# Nanobody side chains at an acylphosphatase interface

The target was a bacterial acylphosphatase with the sequence: MQDGPRTSLQARIQGRVQGVGFRFFVLREARGLGLTGTVANRPDGSVEVKAAGGREALEELLGRLRRGPTLSRVDHVEVQWDIPLPDMSEFTIEF

The starting nanobody, numbered sequentially along its chain, was: QVQLQESGGGLVQAGGSLRLSCAASGNSFSSDDVGWYRQAPGKEREFVAAILDGNITFYADSVKGRFTISRDNAKNTVYLQMNSLKPEDTAVYYCASDYGKYWGQGTQVTVSS

Predicted complex (target, then binder):
Amino acid sequence: MQDGPRTSLQARIQGRVQGVGFRFFVLREARGLGLTGTVANRPDGSVEVKAAGGREALEELLGRLRRGPTLSRVDHVEVQWDIPLPDMSEFTIEF
Amino acid sequence: QVQLQESGGGLVQAGGSLRLSCAASGNSFSSDDVGWYRQAPGKEREFVAAILDGNITFYADSVKGRFTISRDNAKNTVYLQMNSLKPEDTAVYYCASDYGKYWGQGTQVTVSS
Repeated sequence: MQDGPRTSLQARIQGRVQGVGFRFFVLREARGLGLTGTVANRPDGSVEVKAAGGREALEELLGRLRRGPTLSRVDHVEVQWDIPLPDMSEFTIEF
Repeated sequence: QVQLQESGGGLVQAGGSLRLSCAASGNSFSSDDVGWYRQAPGKEREFVAAILDGNITFYADSVKGRFTISRDNAKNTVYLQMNSLKPEDTAVYYCASDYGKYWGQGTQVTVSS
């Protein structure tokens, strides 16, 4: 029997989002929402978030990503829902 | 609502060390994060280091291995130990909480060659 649906998203955040504490912001917000996953800087200057958990919590995370921390400027957020992610027990920063 | 006060800046020779302190007052538990940022003349303010929940630390690549952030929960104070200082570390250093929403006034660090 399936438990209730678990869902996931992958977001790519573009703008002034590296060197401003964005990954740290995402880590705290995602952990506070009970989500698992990862956040990483990408070489093109974007930040990539992969998150799994409840739909309502993921939607809340996405809204927070669109705002970002104070020093950031979020120009664009590309989102893909329902992507396969490995089972993860926590939210971490990838390097 | 959170008031932050930096101290410990000054003039130091290249290769030297300084320890910055950030004391928080007011409602310090409204945010679990404390970070250090810096701004050199003519440059944008940049992230240096942060500590979450007193345990989890994160550093900018330019300072990793040389700087250490730590927290003394009993004193509600966060420290930045800066070792092996270089002239390019010269900047005003700011303590911030809540992802840069609350800032201190800054403390000058000058590293001479």

All structures were computer models, and every effect on binding was predicted from them rather than measured.

## CDR1 and CDR2

The first design carried V34N in CDR1 and was predicted to bind about as well as the starting nanobody, which remained the working design. The binder's V34 had made no consistent contact with the target. The asparagine variant could not be placed reliably, so the result was weak evidence that a polar side chain was tolerated there.

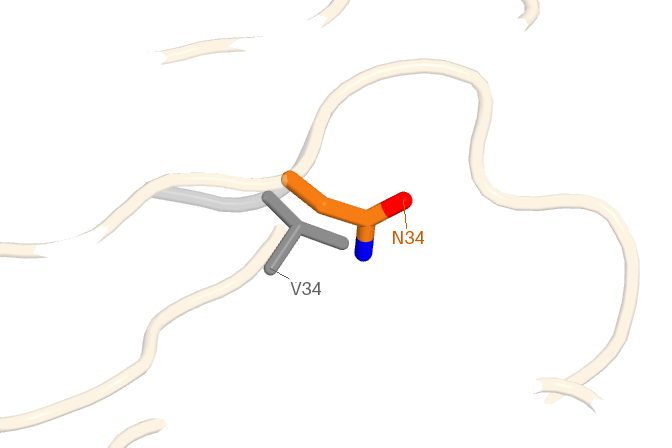
V34N, with no target residue near enough to draw; in the close-ups, old side chains are gray, new ones orange and target residues blue. Each close-up shows one of several predicted models, with close polar atoms joined by dashes; a bond that most other predictions lack is treated as absent in the text.

With L52A in CDR2, computed binding went up sharply, and this became the working design. The leucine had rested against F24 and R28 on a target helix, and the alanine still reached both. Elsewhere, the binder's Y99 lost its hydrogen bond to R28. Since a methyl group kept the same partners, the leucine may have been too bulky for the loop to settle comfortably against the helix.

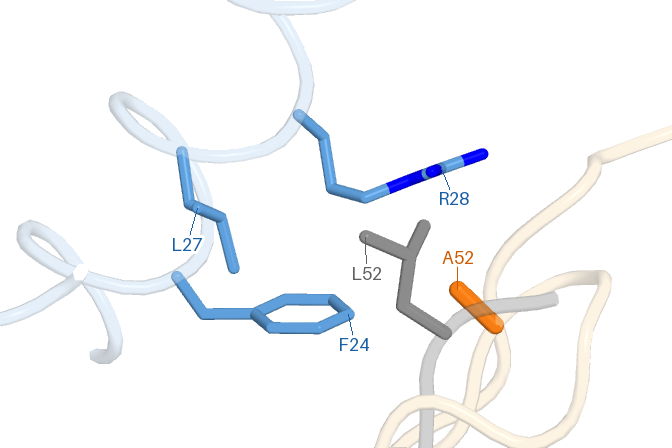
L52A beside target residues F24, L27 and R28.

The next design combined D53N and I56L in CDR2. It was predicted to bind more tightly, and both changes were carried forward. Binder position 53 only grazed the target's R28, whether as aspartate or asparagine. I56 had brushed the target's F24, L27, R28 and R31, whereas L56 sat firmly against F24 and L27. Leucine branches farther from the backbone than isoleucine and may have fitted this hydrophobic patch better, although neither change was tested alone.

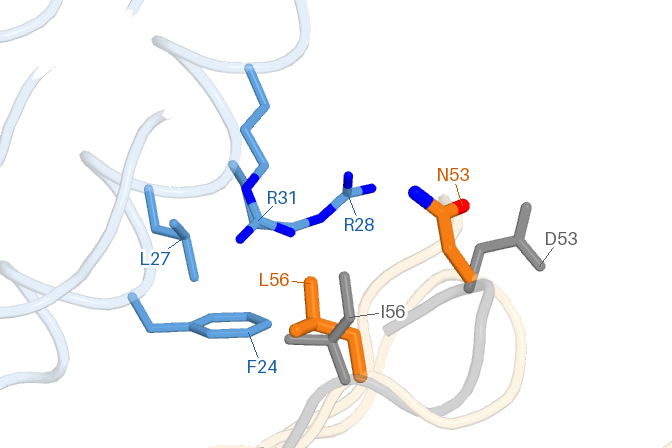
I56L and D53N with target residues F24, L27, R28 and R31.

## CDR2 and CDR3 along the target helix

Predicted affinity increased when A52G, N53D and the CDR3 change Y99F were made together, and this became the working design. G52 retained only light contact with the target's F24 and R28, and the restored D53 stayed at the margin of R28. Like the tyrosine before it, F99 lay against the target's F24, F25, R28 and P69 and made backbone hydrogen bonds with T70. It gave up the contact and hydrogen bond with the target's E29. The ring therefore seemed more important than its hydroxyl, but the gain could not be assigned to any one change.

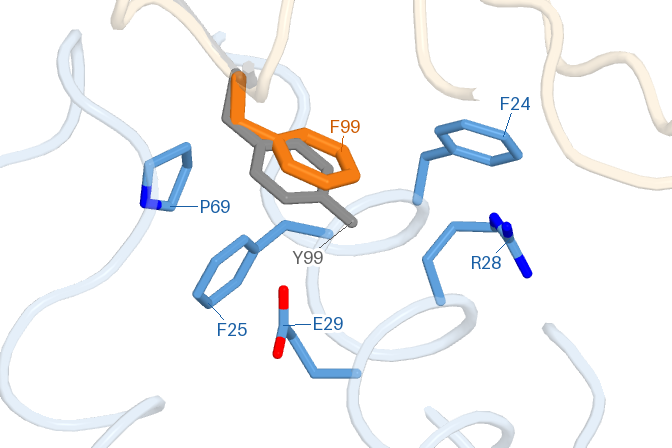
Y99F among target residues F24, F25, R28, E29 and P69.

A design with I51D, L56E and F58Y, all in CDR2, was predicted to bind far more weakly and was discarded. The binder's I51 had only brushed the target's F24, but L56 had covered F24 and L27, and F58 had lain against R23, F24, I93 and F95. No reliable arrangement emerged for the variant. Placing carboxylates and a hydroxyl near this largely nonpolar surface may have carried a cost in lost hydration.

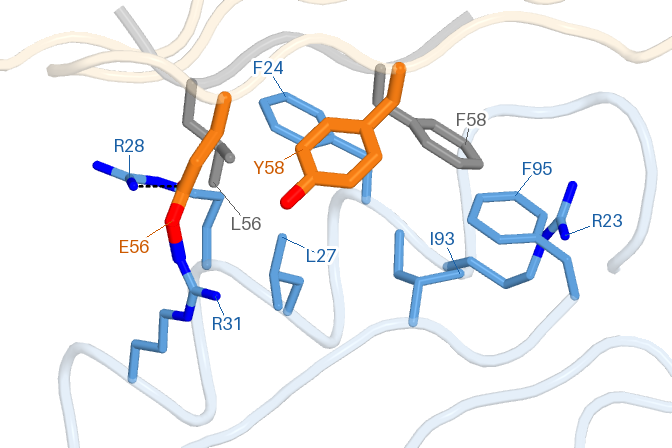
F58Y and L56E with target residues R23, F24, L27, R28, R31, I93 and F95.

Computed binding fell steeply with D32N in CDR1 and F99I and K101R in CDR3, so none was kept. The binder's D32 had been in slight contact with the target's R28, and K101 with T70. In the variant the nanobody shifted, and none of the changed residues held a lasting contact. The largest visible loss was at binder position 99, where isoleucine reproduced neither the packing of the ring nor the backbone hydrogen bonds to T70.

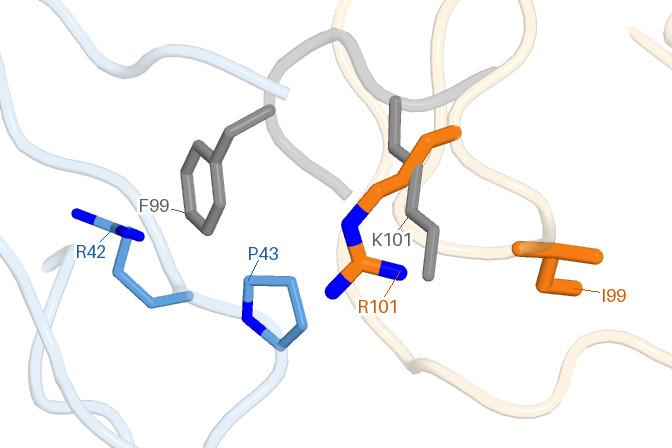
F99I and K101R near target residues R42 and P43, with the old binder superimposed on the new pose.

The CDR2 pair G52T and D53W was predicted to bind much worse and was set aside. Both original residues had been at the edge of contact with the target's R28, and G52 with F24 as well. The variant had no dependable placement. A branched threonine beside a large tryptophan may have crowded the helix, in keeping with the earlier benefit of shortening L52.

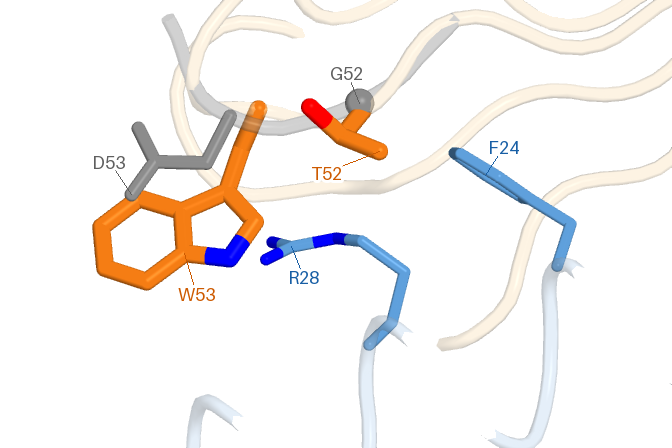
G52T and D53W near target residues F24 and R28, with the variant superimposed on the earlier pose.

## Positions facing the target's F24 and R28

Combining D33Y in CDR1 with A50G in CDR2 decreased predicted affinity greatly, and the working design stood. The binder's D33 had formed a salt bridge with the target's R28. Tyrosine lay against F24 and R28 but could not supply the charge, and the binder's D98 paired with R28 instead. Meanwhile, G50 only skimmed F24, which the A50 methyl had pressed against. The new contacts apparently did not make up for the original ones.

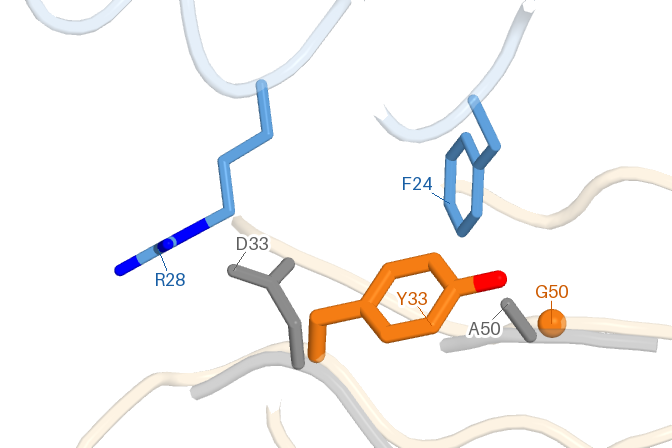
D33Y and A50G beside target residues F24 and R28.

The design carrying D33K, A50L and the CDR3 change G100H was predicted to bind far worse and was dropped. It yielded no trustworthy complex, so any explanation rested on the old contacts. Lysine put a positive charge where aspartate had paired with the target's R28, and leucine added bulk against F24. Histidine replaced a glycine whose backbone had been hydrogen-bonded to the target's T70. Any of these could have been disruptive.

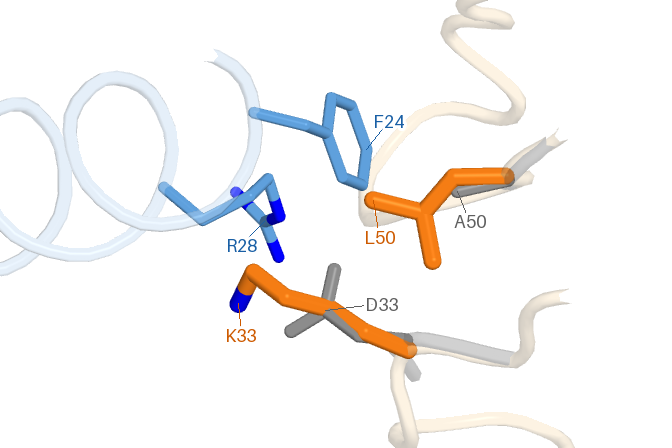
D33K and A50L near target residues F24 and R28, with the variant superimposed on the earlier pose.

On its own, A50F sent computed binding far down and was not retained. The binder's alanine had sat directly against the target's F24, and the phenylalanine variant could not be positioned with confidence. The likeliest inference was that the space beside F24 accommodated a methyl group much more readily than a second ring.

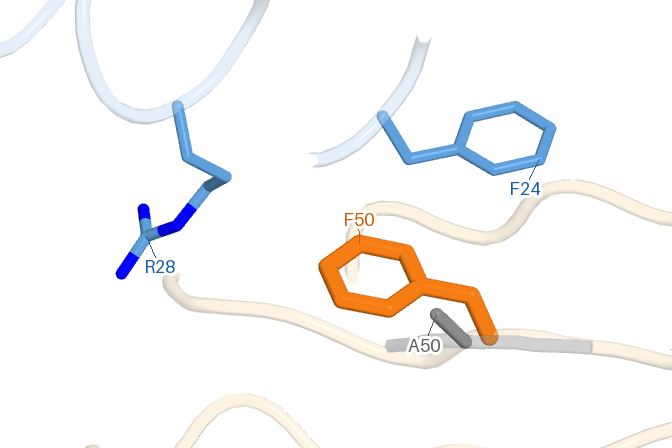
A50F beside target residues F24 and R28.

When A50F was accompanied by G52I and K101H, the nanobody was again predicted to bind much more weakly than the working design, which stayed in place. Here F50 contacted the target's G21 and F24, I52 had no persistent partner, and H101 grazed T70 as lysine had. The binder's F47 gained contact with the target's F24, its D98 formed a salt bridge with R28, and its F58 exchanged R23 for L27. However, the binder's L56 lost both F24 and L27. The added bulk seemed to have rearranged CDR2 at the expense of its existing fit.

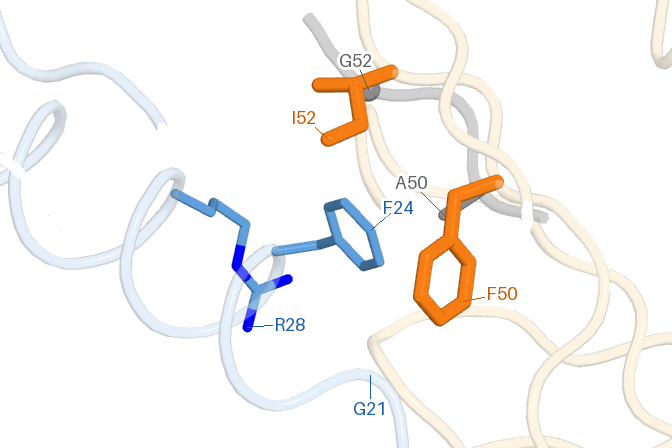
A50F and G52I with target residues G21, F24 and R28.

## CDR3 at the T70 loop, with CDR1 and CDR2 partners

K101R alone left predicted affinity essentially unchanged, and the working design kept its lysine. Both long, positively charged side chains made only glancing contact with the target's T70. This suggested that the earlier loss with D32N, F99I and K101R had come mainly from one or both of the other changes.

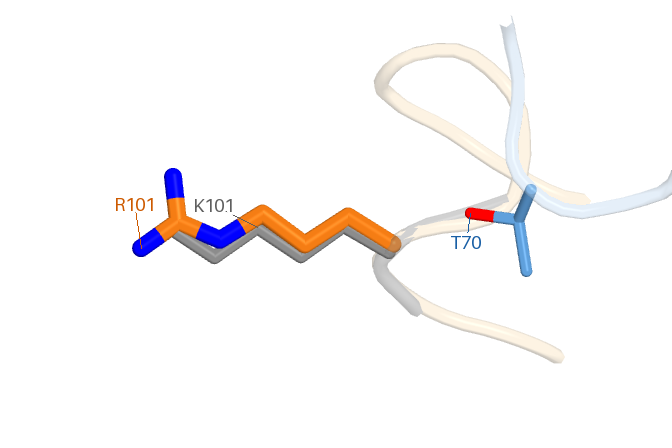
K101R beside target residue T70.

With F58E and G100S, computed binding dropped heavily, and neither change was adopted. The nanobody took up a different pose. E58 lay against the target's F24 and L27, without the contacts F58 had made with R23, I93 and F95, and S100 lacked the glycine's backbone hydrogen bond to T70. A carboxylate was probably a poor substitute for a ring on that hydrophobic surface, though the serine may also have contributed.

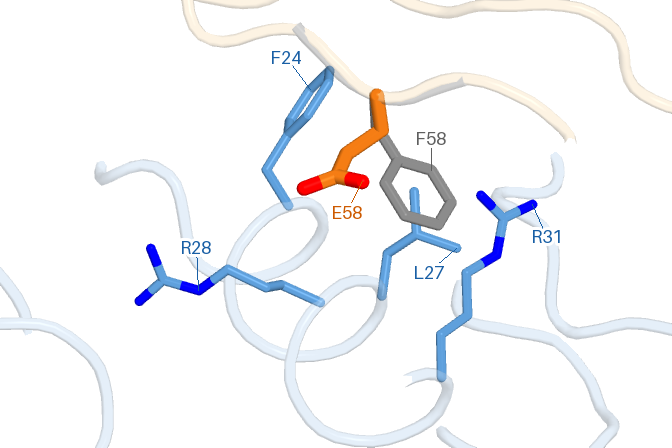
F58E with target residues F24, L27, R28 and R31, with the old binder superimposed on the new pose.

D33E together with G100M was predicted to bind far more weakly and was not pursued. Despite keeping the negative charge, E33 contacted the target's F24 instead of pairing with R28, and M100 made no stable contact. The nanobody shifted, and its framework lost both the Y37 contact with the target's L71 and the E44 salt bridge with R16. Either the longer acid or the loss of glycine's flexibility could have displaced it.

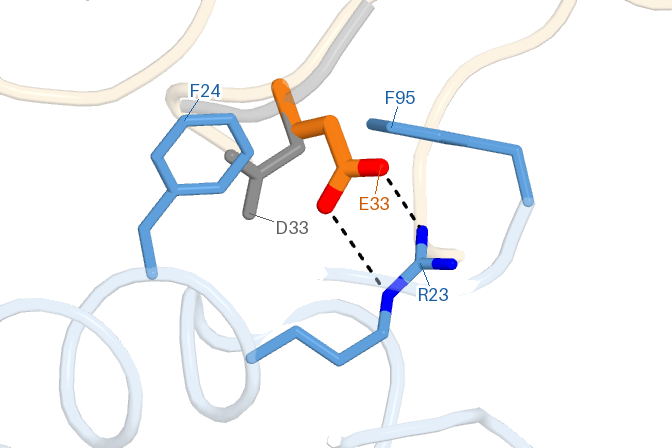
D33E with target residues R23, F24 and F95, with the old binder superimposed on the new pose.

Predicted affinity decreased sharply with K101H alone, so lysine was retained. The variant had no reliable pose, and the lysine's faint contact with the target's T70 did not explain so large an effect. Because arginine had been tolerated, length or positive charge may have mattered at this binder position.

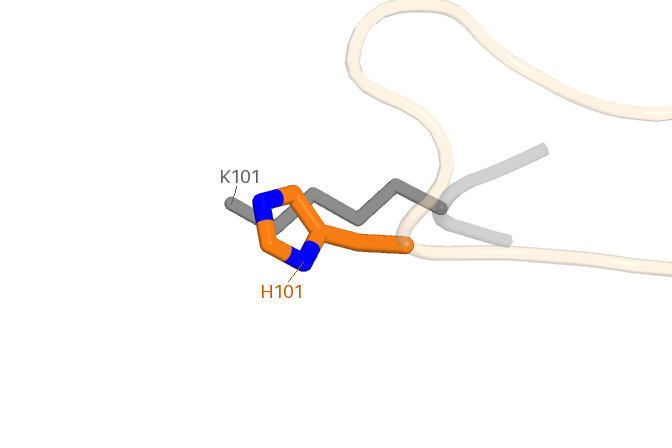
K101H with the variant superimposed on the earlier pose and no target residue near enough to draw.

A design combining A50L, F99L and G100M was predicted to bind much worse and was discarded. In a different pose, L50 reached the target's I93 and F95 as well as F24, while L99 and M100 had no consistent partners. The packing of the binder's F99 and the backbone hydrogen bonds from positions 99 and 100 to T70 were gone. Extra hydrophobic contact in CDR2 apparently could not replace this CDR3 anchor.

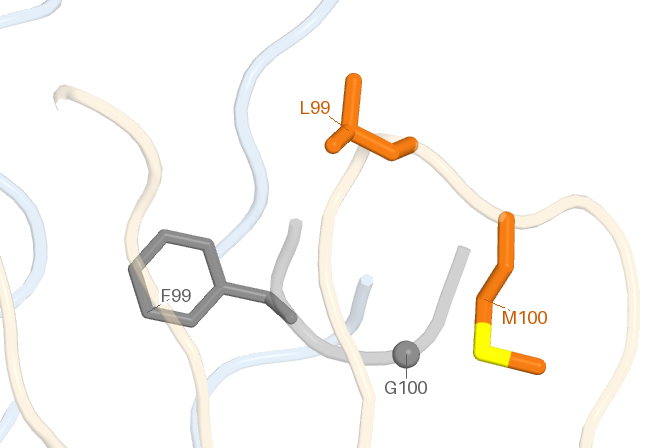
F99L and G100M with the old binder superimposed on the new pose and no target residue near enough to draw.

With D33W, I51V and L56V, computed binding went down steeply, and the working design was unchanged. The variant could not be modelled in a convincing position. Tryptophan removed the charge that had paired with the target's R28, and the shorter V56 may have fallen short of F24 and L27. I51 had made little contact, but the separate effects remained unresolved.

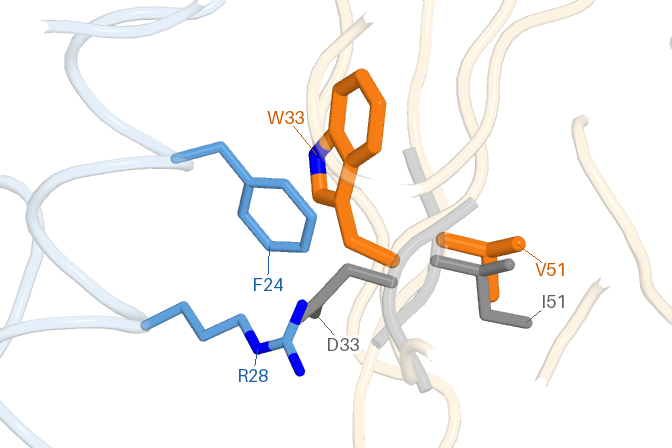
D33W and I51V beside target residues F24 and R28.

## The interface as a whole

The best design differed from the start by L52G, I56L and Y99F. It was predicted to bind far more tightly than the starting nanobody, with a confidently modelled interface.

Its sequence was: QVQLQESGGGLVQAGGSLRLSCAASGNSFSSDDVGWYRQAPGKEREFVAAIGDGNLTFYADSVKGRFTISRDNAKNTVYLQMNSLKPEDTAVYYCASDFGKYWGQGTQVTVSS

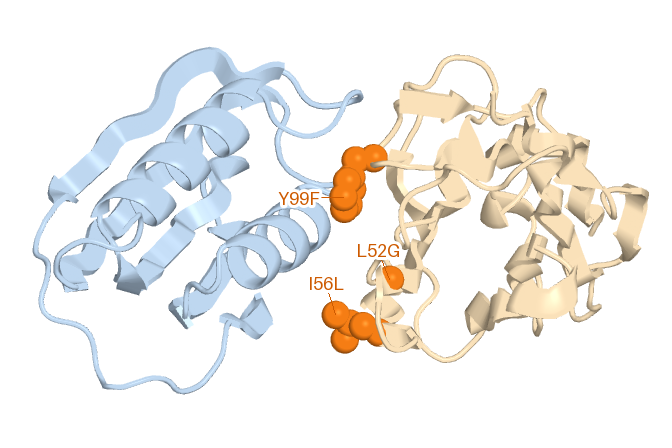
The final complex, with the target in pale blue, the binder in pale orange and side chains that differ from the start as orange spheres.

The predictions favored a close, mostly nonpolar fit around the target's F24. On the binder, this meant alanine at 50, alanine or glycine at 52, leucine at 56 against F24 and L27, and phenylalanine at 58 reaching R23, I93 and F95. Aspartate at 33 supplied the salt bridge to the target's R28. In CDR3, the favored arrangement was an aromatic ring at 99 against the target's F24, F25, R28 and P69, followed by glycine at 100, with both backbones hydrogen-bonded to T70. Lysine or arginine suited position 101.

The binder's framework completed the interface, although its contacting residues were never varied. Y37, R45 and W103 lay against the target's L71, E44 and the R45 backbone engaged R16, and F47 met the G19–G21 loop.

The predictions disfavored phenylalanine at 50, leucine at 52 and histidine at 101, each on the evidence of a single change. They also weighed against replacing D33 or G100, putting acids at 56 or 58, and using aliphatic residues at 99, but those cautions were less certain because the changes were only tested in combination.